Nanobody variants against a PTS EIIB type-2 domain-containing protein

The surface this nanobody covers on its target, a PTS EIIB type-2 domain-containing protein, takes in a strand, the loop leading into it, the neighboring C-terminal helix and both ends of the chain. All structures and binding effects described here are computed, not measured.

Target sequence: MKIVAICGVGLGTSGILKVNAERVLERLGIDAVVAASDAVNVASVASDAQIILTSPELADRIGPTNADVIVVQNYFDLDELERKLDEALG

Starting nanobody: QLQLVESGGGLVQPGGSLRLSCEASGFTVSESRTGWYRQAPGKQRELVAFINKRGRAKYADSVKGRFTISRDNAKNTVYLQMNSLRPEDTAIYYCAKINFIIAGGRPTYFAYWGKGTPVTVSS

The predicted pose of the binder on its target:
């Protein structure tokens, strides 16, 4: 399973979202690969992904996708991430 | 692109059985939420069964105990075994990949659909 994290305009903030998603996946006991991306590269990076984690400002930039899309309001909030990831997996 | 092709529908008497198949392409069934909806004439499509991303099967109450959803990951195929069929099971059965969009606190669902396979249960 592959999850792609994007937020902000560069890879720096996407890296934070990636790390926090990895922490939550460990809490949930889910074996998945998390990749960070930006809005420019998301179409190629997420082409084989099952879940995209994004920010509110980038949600409309993702374009067509076969993945579930999760808009994360506060990517420092591990409880928000856990709730939304658990729901997408169910 | 993403495709779902259903087969196995037909005419069957009450109490009979049918097995529906859905061949998927453009996505991996074992890593997706996939399942079956049905639509009777003049009614809205309703969920019948699905397998979630954790591999757990879920069923509508109306089919629980009579229908079994399964998958063959090597063939990228989803099955619906329908036993003890009743006239109210008459519908077009659609294979679906069910997607979530989760923004606030409430998910929005949408599905990618096949063309459907008709099932008629009558004497």
């Amino acid at each position: 399973m592959k999850i792609v994290a994007i937020c902000g305009v560069g890879l720096g903030t996407s890296g934070i979202l990636k790390v926090n998603a990895e922490r939550v996946l460990e809490r949930l006991g889910i074996d998945a690969v998390v990749a960070a991306s930006d809005a420019v590269n998301v179409a190629s990076v997420a082409s084989d992904a099952q879940i995209i984690l994004t920010s509110p400002e980038l949600a409309d930039r993702i374009g067509p996708t076969n993945a579930d899309v999760i808009v994360v309001q506060n990517y420092f909030d591990l409880d928000e991430l856990e709730r939304k990831l658990d729901e997408a997996l169910g | 692109q993403l495709q779902l092709v259903e087969s196995g529908g037909g005419l069957v008497q009450p109490g009979g059985s049918l097995r529906l198949s859905c061949e998927a392409s453009g996505f991996t069934v074992s890593e997706s939420r996939t399942g079956w909806y049905r639509q009777a004439p003049g009614k809205q499509r309703e969920l019948v069964a699905f397998i979630n991303k954790r591999g757990r099967a879920k069923y509508a109450d109306s089919v629980k105990g009579r229908f079994t959803i399964s998958r063959d990951n090597a063939k990228n195929t989803v099955y619906l075994q329908m036993n003890s069929l009743r006239p109210e099971d008459t519908a077009i059965y659609y294979c679906a990949k069910i997607n979530f969009i989760i923004a606030g606190g409430r998910p929005t669902y949408f599905a990618y659909w096949g063309k459907g396979t008709p099932v008629t249960v009558s004497s």

Numbering runs sequentially along each chain, without an antibody scheme, and every substitution is in the nanobody. Of its three binding loops, CDR1 meets target Met1 and Gln50, CDR2 covers the helix end around target Leu89, and CDR3 pairs with the target strand from Asp68 to Val71. Each variant is made from, and compared with, the working design, the best so far.

CDR1 Arg33 hydrogen-bonds to the backbone of target Gly90. CDR2 Lys53 forms a salt bridge with target Asp68 and lies against Met1, Ile51 and Leu89. What do Arg33→Thr and Lys53→Ser do?

Prediction: The variant ranks far worse, with no reliable bound arrangement. The short side chains probably cannot reach the old partners, though their effects cannot be separated.

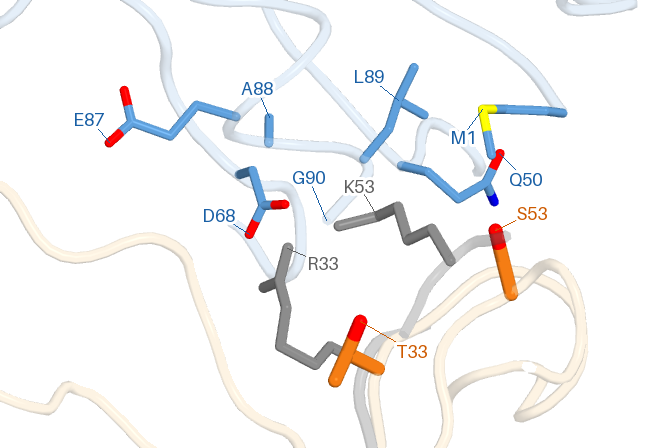
Lys53→Ser and Arg33→Thr are overlaid on the earlier pose near target Asp68, Leu89 and Gly90, with old side chains gray, new ones orange and target residues blue. Throughout, dashed lines are the polar contacts of just the one model drawn; the text goes by what most predictions agree on, which may be fewer bonds.

In CDR3, Ala103 touches target Val71, while Gly105 has no lasting contact. How do Ala103→Tyr and Gly105→Lys fare?

Prediction: The pair is favored by the calculation and enters the working design. Tyr103 still touches target Val71 and adds a hydrogen bond from its backbone to Gln73, Lys105 finds no steady partner, and binder Ile102 leaves target Glu87. These small shifts do not clearly explain the gain.

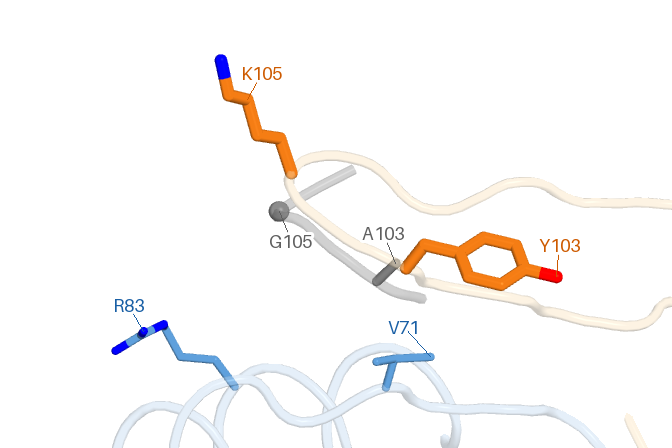
Ala103→Tyr and Gly105→Lys appear with target Val71 and Arg83.

CDR1 Glu31 hydrogen-bonds to target Met1 and Gln50, and Arg33 to target Gly90. CDR3 Phe100 bonds to the target strand through its backbone and rests against Asp68, Glu87 and Ala88. What follows from Glu31→Asn, Arg33→Tyr and Phe100→Arg?

Prediction: Predicted binding is greatly reduced, and the complex cannot be modelled with confidence. Disturbing two loops at once may remove too much support.

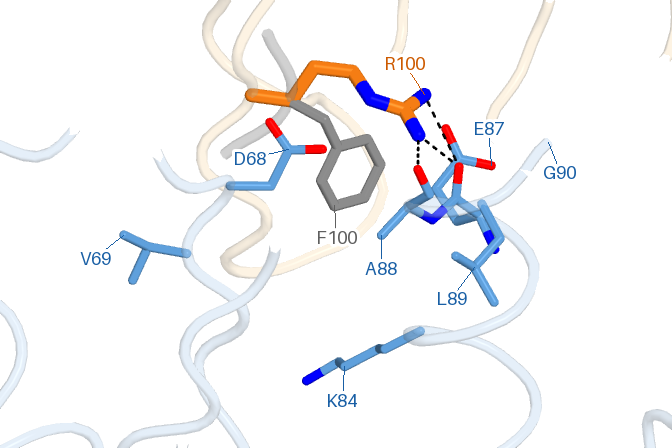
Phe100→Arg is shown with target Asp68, Val69, Glu87 and Ala88.

Lys53 pairs with target Asp68, and Phe100 lies between the target's strand and helix. What happens with Lys53→Leu and Phe100→Trp?

Prediction: Predicted affinity decreases. Trp100 keeps the strand bonds and helix contacts, but Leu53 touches only target Ile51, losing the salt bridge and a backbone bond to Leu89. Binder Glu31 and Arg33 also lose their hydrogen bonds, suggesting a looser hold on the target's chain ends.

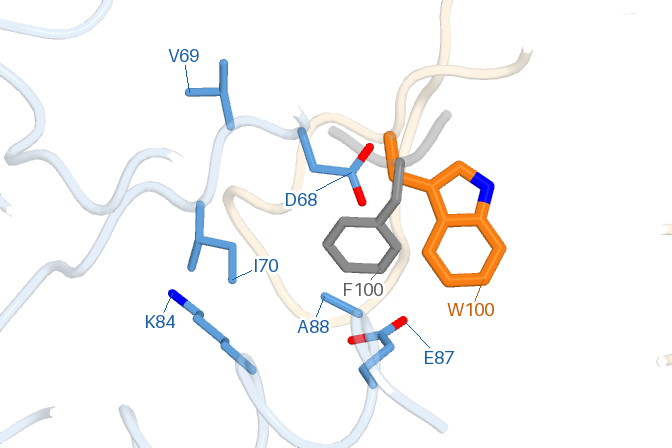
Phe100→Trp is drawn beside target Asp68, Val69, Glu87 and Ala88.

CDR3 Asn99 hydrogen-bonds to the backbone of target Asn66, and Phe100 leans on target Asp68, Glu87 and Ala88. Where do Asn99→Gly and Phe100→Tyr rank?

Prediction: This variant ranks worse. Gly99 only grazes target Asp68, while Tyr100 keeps the backbone bonds without the ring contacts. Losing the bond to the target loop, along with glycine's added flexibility, is a plausible cause.

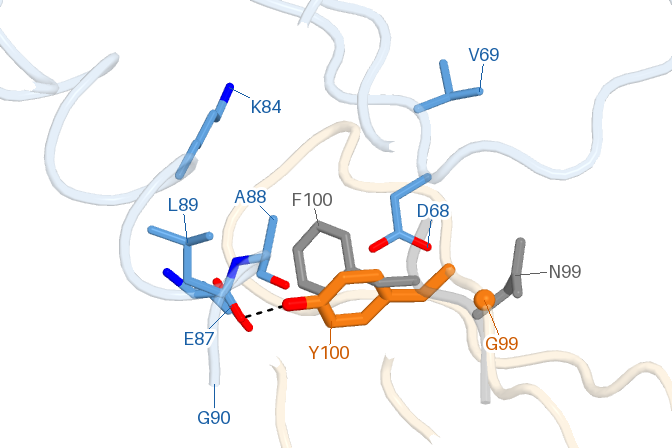
Phe100→Tyr and Asn99→Gly appear near target Asp68, Val69 and Ala88.

Given Arg33's bond to target Gly90 and Phe100's place against the strand and helix, what comes of Arg33→Ser and Phe100→Met?

Prediction: Predicted binding is essentially unchanged, and the working design stays. Ser33 scarcely reaches target Asp68, while Met100 retains the strand bonds and touches target Asp68 and Ala88. New CDR2 hydrogen bonds to target Leu89 and Gln50 may offset those that CDR1 loses.

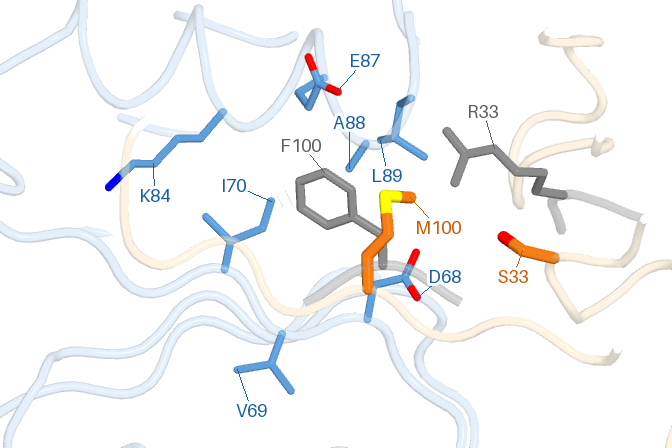
Phe100→Met and Arg33→Ser are shown with target Asp68, Val69 and Ala88.

Arg33 reaches target Gly90, and Tyr103 contacts target Val71 and Gln73. What is the effect of Arg33→Met and Tyr103→Val?

Prediction: The variant underperforms badly in silico, yielding no trustworthy pose. Methionine cannot donate arginine's side-chain hydrogen bond, but the serine variant tolerates losing it, so that loss alone seems an insufficient explanation.

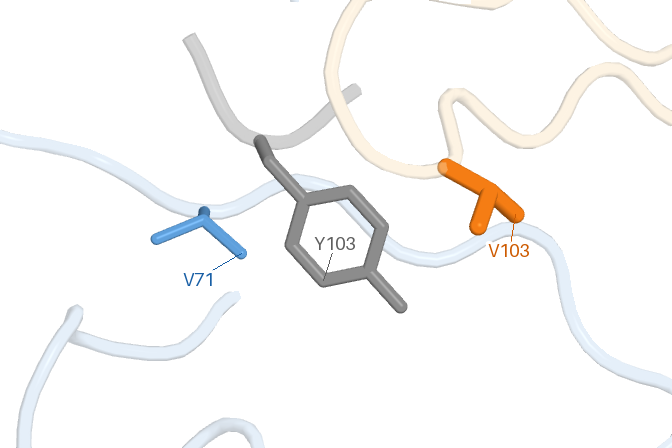
Tyr103→Val is overlaid on the earlier pose beside target Val71.

CDR2 Asn52 touches target Gly90, Lys53 pairs with target Asp68, and CDR3 Lys97 hydrogen-bonds to the backbone of target Asn66. How do Asn52→Asp, Lys53→Met and Lys97→His compare?

Prediction: They are strongly disfavored by the calculation, and the nanobody's placement becomes uncertain. Removing two positive charges and adding a negative one probably suits this acidic patch poorly.

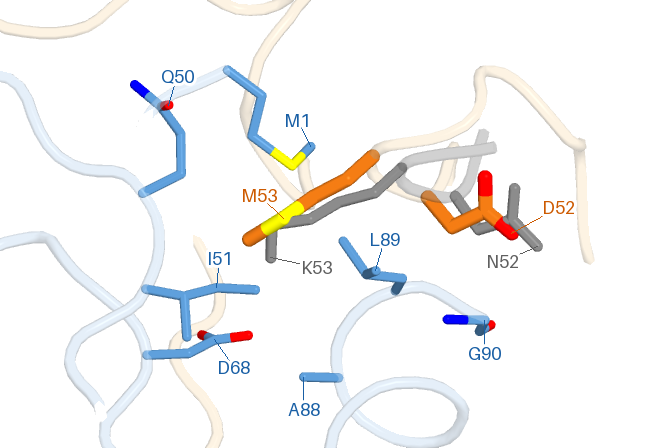
Lys53→Met and Asn52→Asp appear with target Met1, Asp68, Leu89 and Gly90.

CDR3 Ile102 makes backbone bonds to target Val69 and Val71 and nestles against Ile70 and Lys84. Phe100 lies along the same strand, and Arg33 bonds to target Gly90. What do Arg33→Trp, Phe100→Tyr and Ile102→Trp bring?

Prediction: Predicted affinity decreases sharply. Yet Trp33 covers target Ala88 through Gly90, and Tyr100 and Trp102 keep the strand bonds while touching the helix. Binder Ile101 loses contact with target Val69, and Tyr103 with target Gln73. The contacts explain little of the drop, although the added bulk may strain the fit.

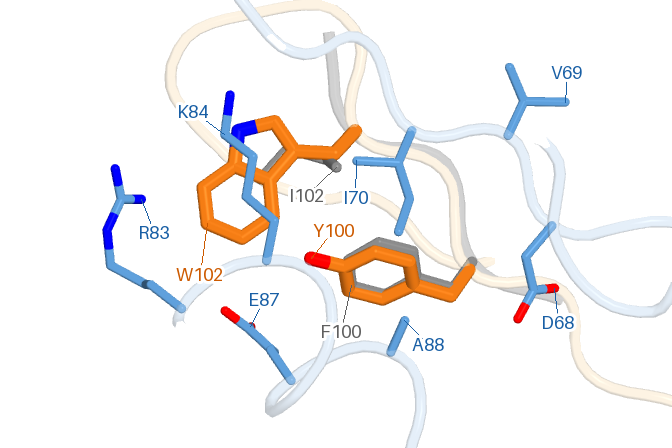
Phe100→Tyr and Ile102→Trp are drawn with target Val69, Ile70, Lys84 and Glu87.

Asn99 bonds to target Asn66, while CDR3 Gly104 just brushes target Lys84. What about Asn99→His and Gly104→Thr?

Prediction: The pair ranks far worse, and no dependable complex emerges. Histidine may fit the target loop less well than the smaller asparagine, or branched threonine may distort CDR3.

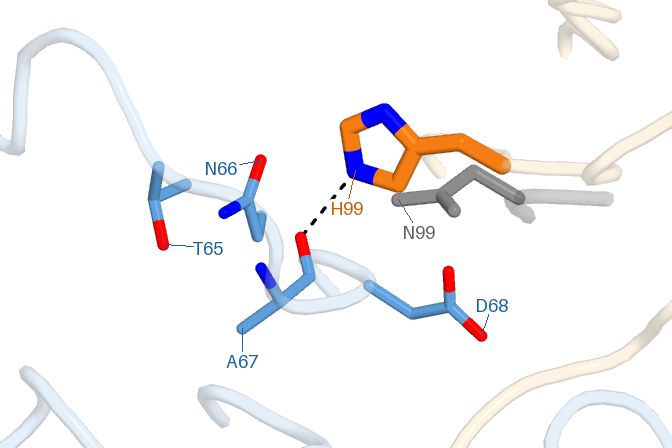
Asn99→His is shown beside target Thr65, Asn66, Ala67 and Asp68.

Lys53 engages target Met1, Asp68 and Leu89, and Ile102 sits against target Ile70 and Lys84. What results from Lys53→Arg and Ile102→Leu?

Prediction: The variant ranks about level and is not carried forward. Arg53 keeps the salt bridge and adds hydrogen bonds to the backbones of target Gln50 and Ala88. Leu102 preserves the strand pairing but trades target Ile70 for Glu87. Similar chemistry seems to do similar work, with two hydrogen bonds lost elsewhere perhaps cancelling the additions.

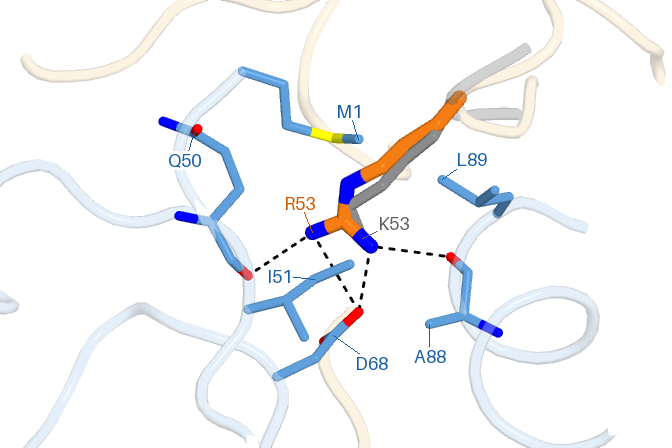
Lys53→Arg appears among target Gln50, Asp68, Ala88 and Leu89.

Arg33 bonds to target Gly90, while Phe100 and Ile102 contact both strand and helix. How does a variant with Arg33→Tyr, Phe100→His and Ile102→Val perform?

Prediction: It underperforms in silico by a wide margin, without a convincing binding mode. The smaller CDR3 side chains may fill the space beside the helix poorly, though Tyr33, present in an earlier low-ranking variant, could also be responsible.

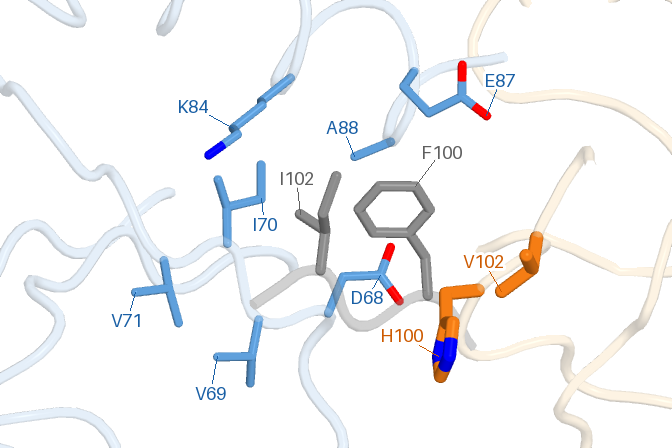
Phe100→His and Ile102→Val are overlaid on the earlier pose near target Val69, Ile70, Lys84 and Ala88.

Glu31 hydrogen-bonds to target Met1 and Gln50, and Asn99 to target Asn66. What do Glu31→Lys and Asn99→Glu change?

Prediction: Predicted binding is severely reduced, leaving no reliable contacts to inspect. Lys31 may be repelled by the target's amino terminus, and Glu99 cannot ordinarily donate a side-chain hydrogen bond and would bring negative charge near target Asp68.

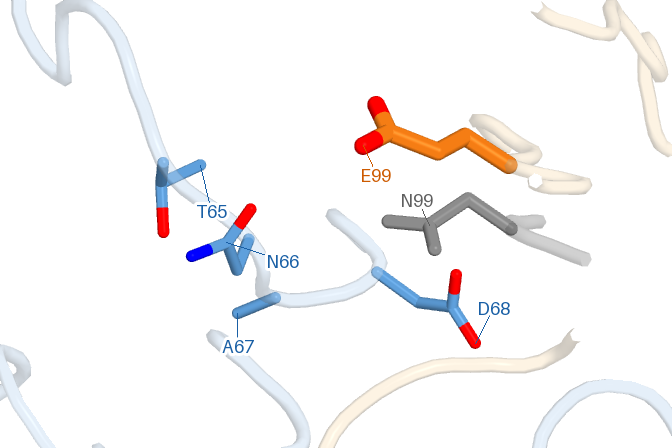
Asn99→Glu is drawn with target Asn66, Ala67 and Asp68.

With Glu31 against target Met1 and Gln50, and Gly104 hardly meeting target Lys84, where do Glu31→His and Gly104→Tyr lead?

Prediction: The variant is heavily disfavored by the calculation, and its position on the target is unresolved. Histidine may be a poor replacement for the acid, or the tyrosine ring may be hard to accommodate.

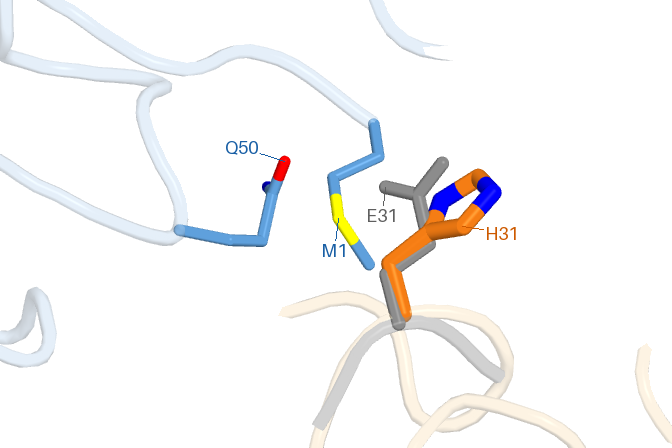
Glu31→His is overlaid on the earlier pose beside target Met1 and Gln50.

Asn52 rests on target Gly90, Phe100 touches target Asp68, Glu87 and Ala88, and Gly104 skims target Lys84. What happens with Asn52→Thr, Phe100→Tyr and Gly104→Arg?

Prediction: Predicted affinity increases, and all three join the working design. Thr52 hydrogen-bonds to the backbone of target Gly90 as binder Arg33 lets go, and binder Arg54 gains bonds to the backbones of target Asp86 and Gly90. Tyr100 keeps only the strand bonds, and Arg104 still makes little contact. A firmer CDR2 hold on the helix end may explain the gain, but no substitution is isolated.

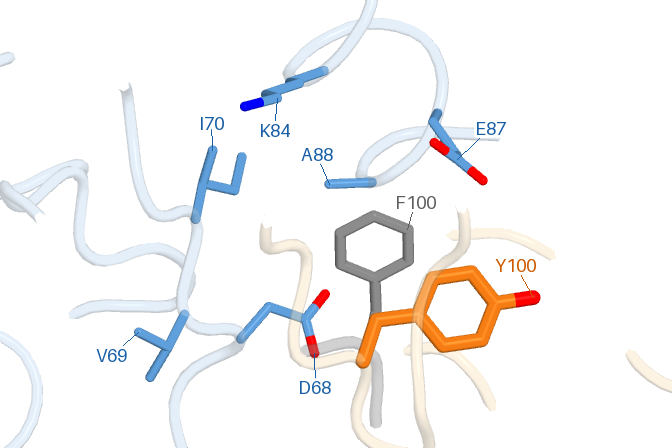
Phe100→Tyr is shown with target Asp68, Val69, Glu87 and Ala88.

Lys53 now touches target Met1, Ile51, Ala88 and Leu89 besides pairing with Asp68, and Ile102 touches target Ile70, Lys84, Glu87 and Ala88. How do Lys53→Phe and Ile102→Tyr fare?

Prediction: Predicted binding stays about the same, so neither is kept. Phe53 loses the salt bridge but lies against target Gln50, Asp68 and Leu89, retaining the backbone bond to Leu89. Tyr102 keeps the strand pairing and hydrogen-bonds to target Arg83. The salt bridge appears dispensable when other contacts compensate.

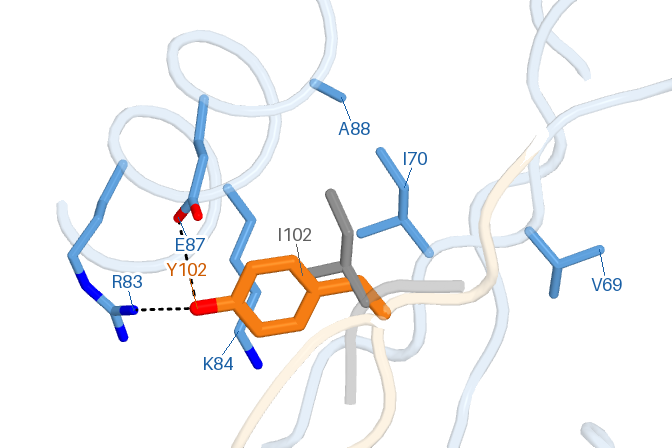
Ile102→Tyr appears beside target Ile70, Arg83 and Lys84.

Tyr103 touches target Val71 and now bonds through its backbone to target Lys84, while Lys105 has no regular partner. What follows from Tyr103→Ala and Lys105→Gly?

Prediction: The variant outperforms the working design in silico and replaces it. Ala103 keeps both contacts, Gly105 remains free, and binder Arg104 settles against target Gln73, although Glu31 loses its hydrogen bond to target Gln50. This undoes a previously favored pair, suggesting that context matters: with Arg104 present, small neighbors may let the loop sit better.

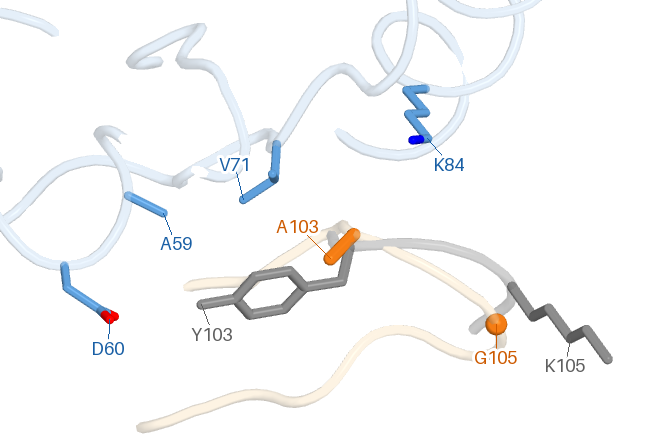
Tyr103→Ala and Lys105→Gly are drawn with target Ala59, Asp60, Val71 and Lys84.

This last variant is the best overall. It ranks far better than the start, has a confidently modelled interface, and differs from the start only by Asn52→Thr, Phe100→Tyr and Gly104→Arg.

Final nanobody: QLQLVESGGGLVQPGGSLRLSCEASGFTVSESRTGWYRQAPGKQRELVAFITKRGRAKYADSVKGRFTISRDNAKNTVYLQMNSLRPEDTAIYYCAKINYIIARGRPTYFAYWGKGTPVTVSS

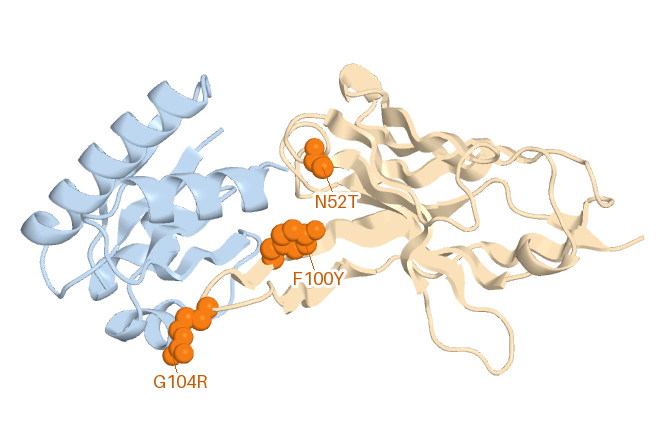
The whole final complex shows the target in pale blue and the binder in pale orange, with side chains that differ from the start as orange spheres.

Against this target, the predictions favor a CDR3 whose backbone at positions 100 and 102 pairs with target Val69 and Val71. The best design uses Tyr100 and Ile102, the latter laying a hydrophobic side chain between strand and helix. Methionine at 100 and leucine or tyrosine at 102 appear tolerated. Binder Lys97 and Asn99 supply hydrogen-bond donors to the loop at target Asn66, and Arg104 ranks best flanked by small residues.

Around the target's chain ends, the predictions favor acidic Glu31, small polar Thr52, and basic side chains facing the target's acids. In the final model, binder Arg33 and Lys53 pair with target Asp68, and binder Arg54 with target Asp86. Position 53 also accepts arginine or phenylalanine in variants that keep its backbone bond to target Leu89.

The predictions disfavor every variant that replaces Glu31 or Asn99, every one with an aromatic residue at 33, and the combined shift toward negative charge at 52, 53 and 97. Because these substitutions always come with others, they are patterns to avoid rather than verdicts on single residues.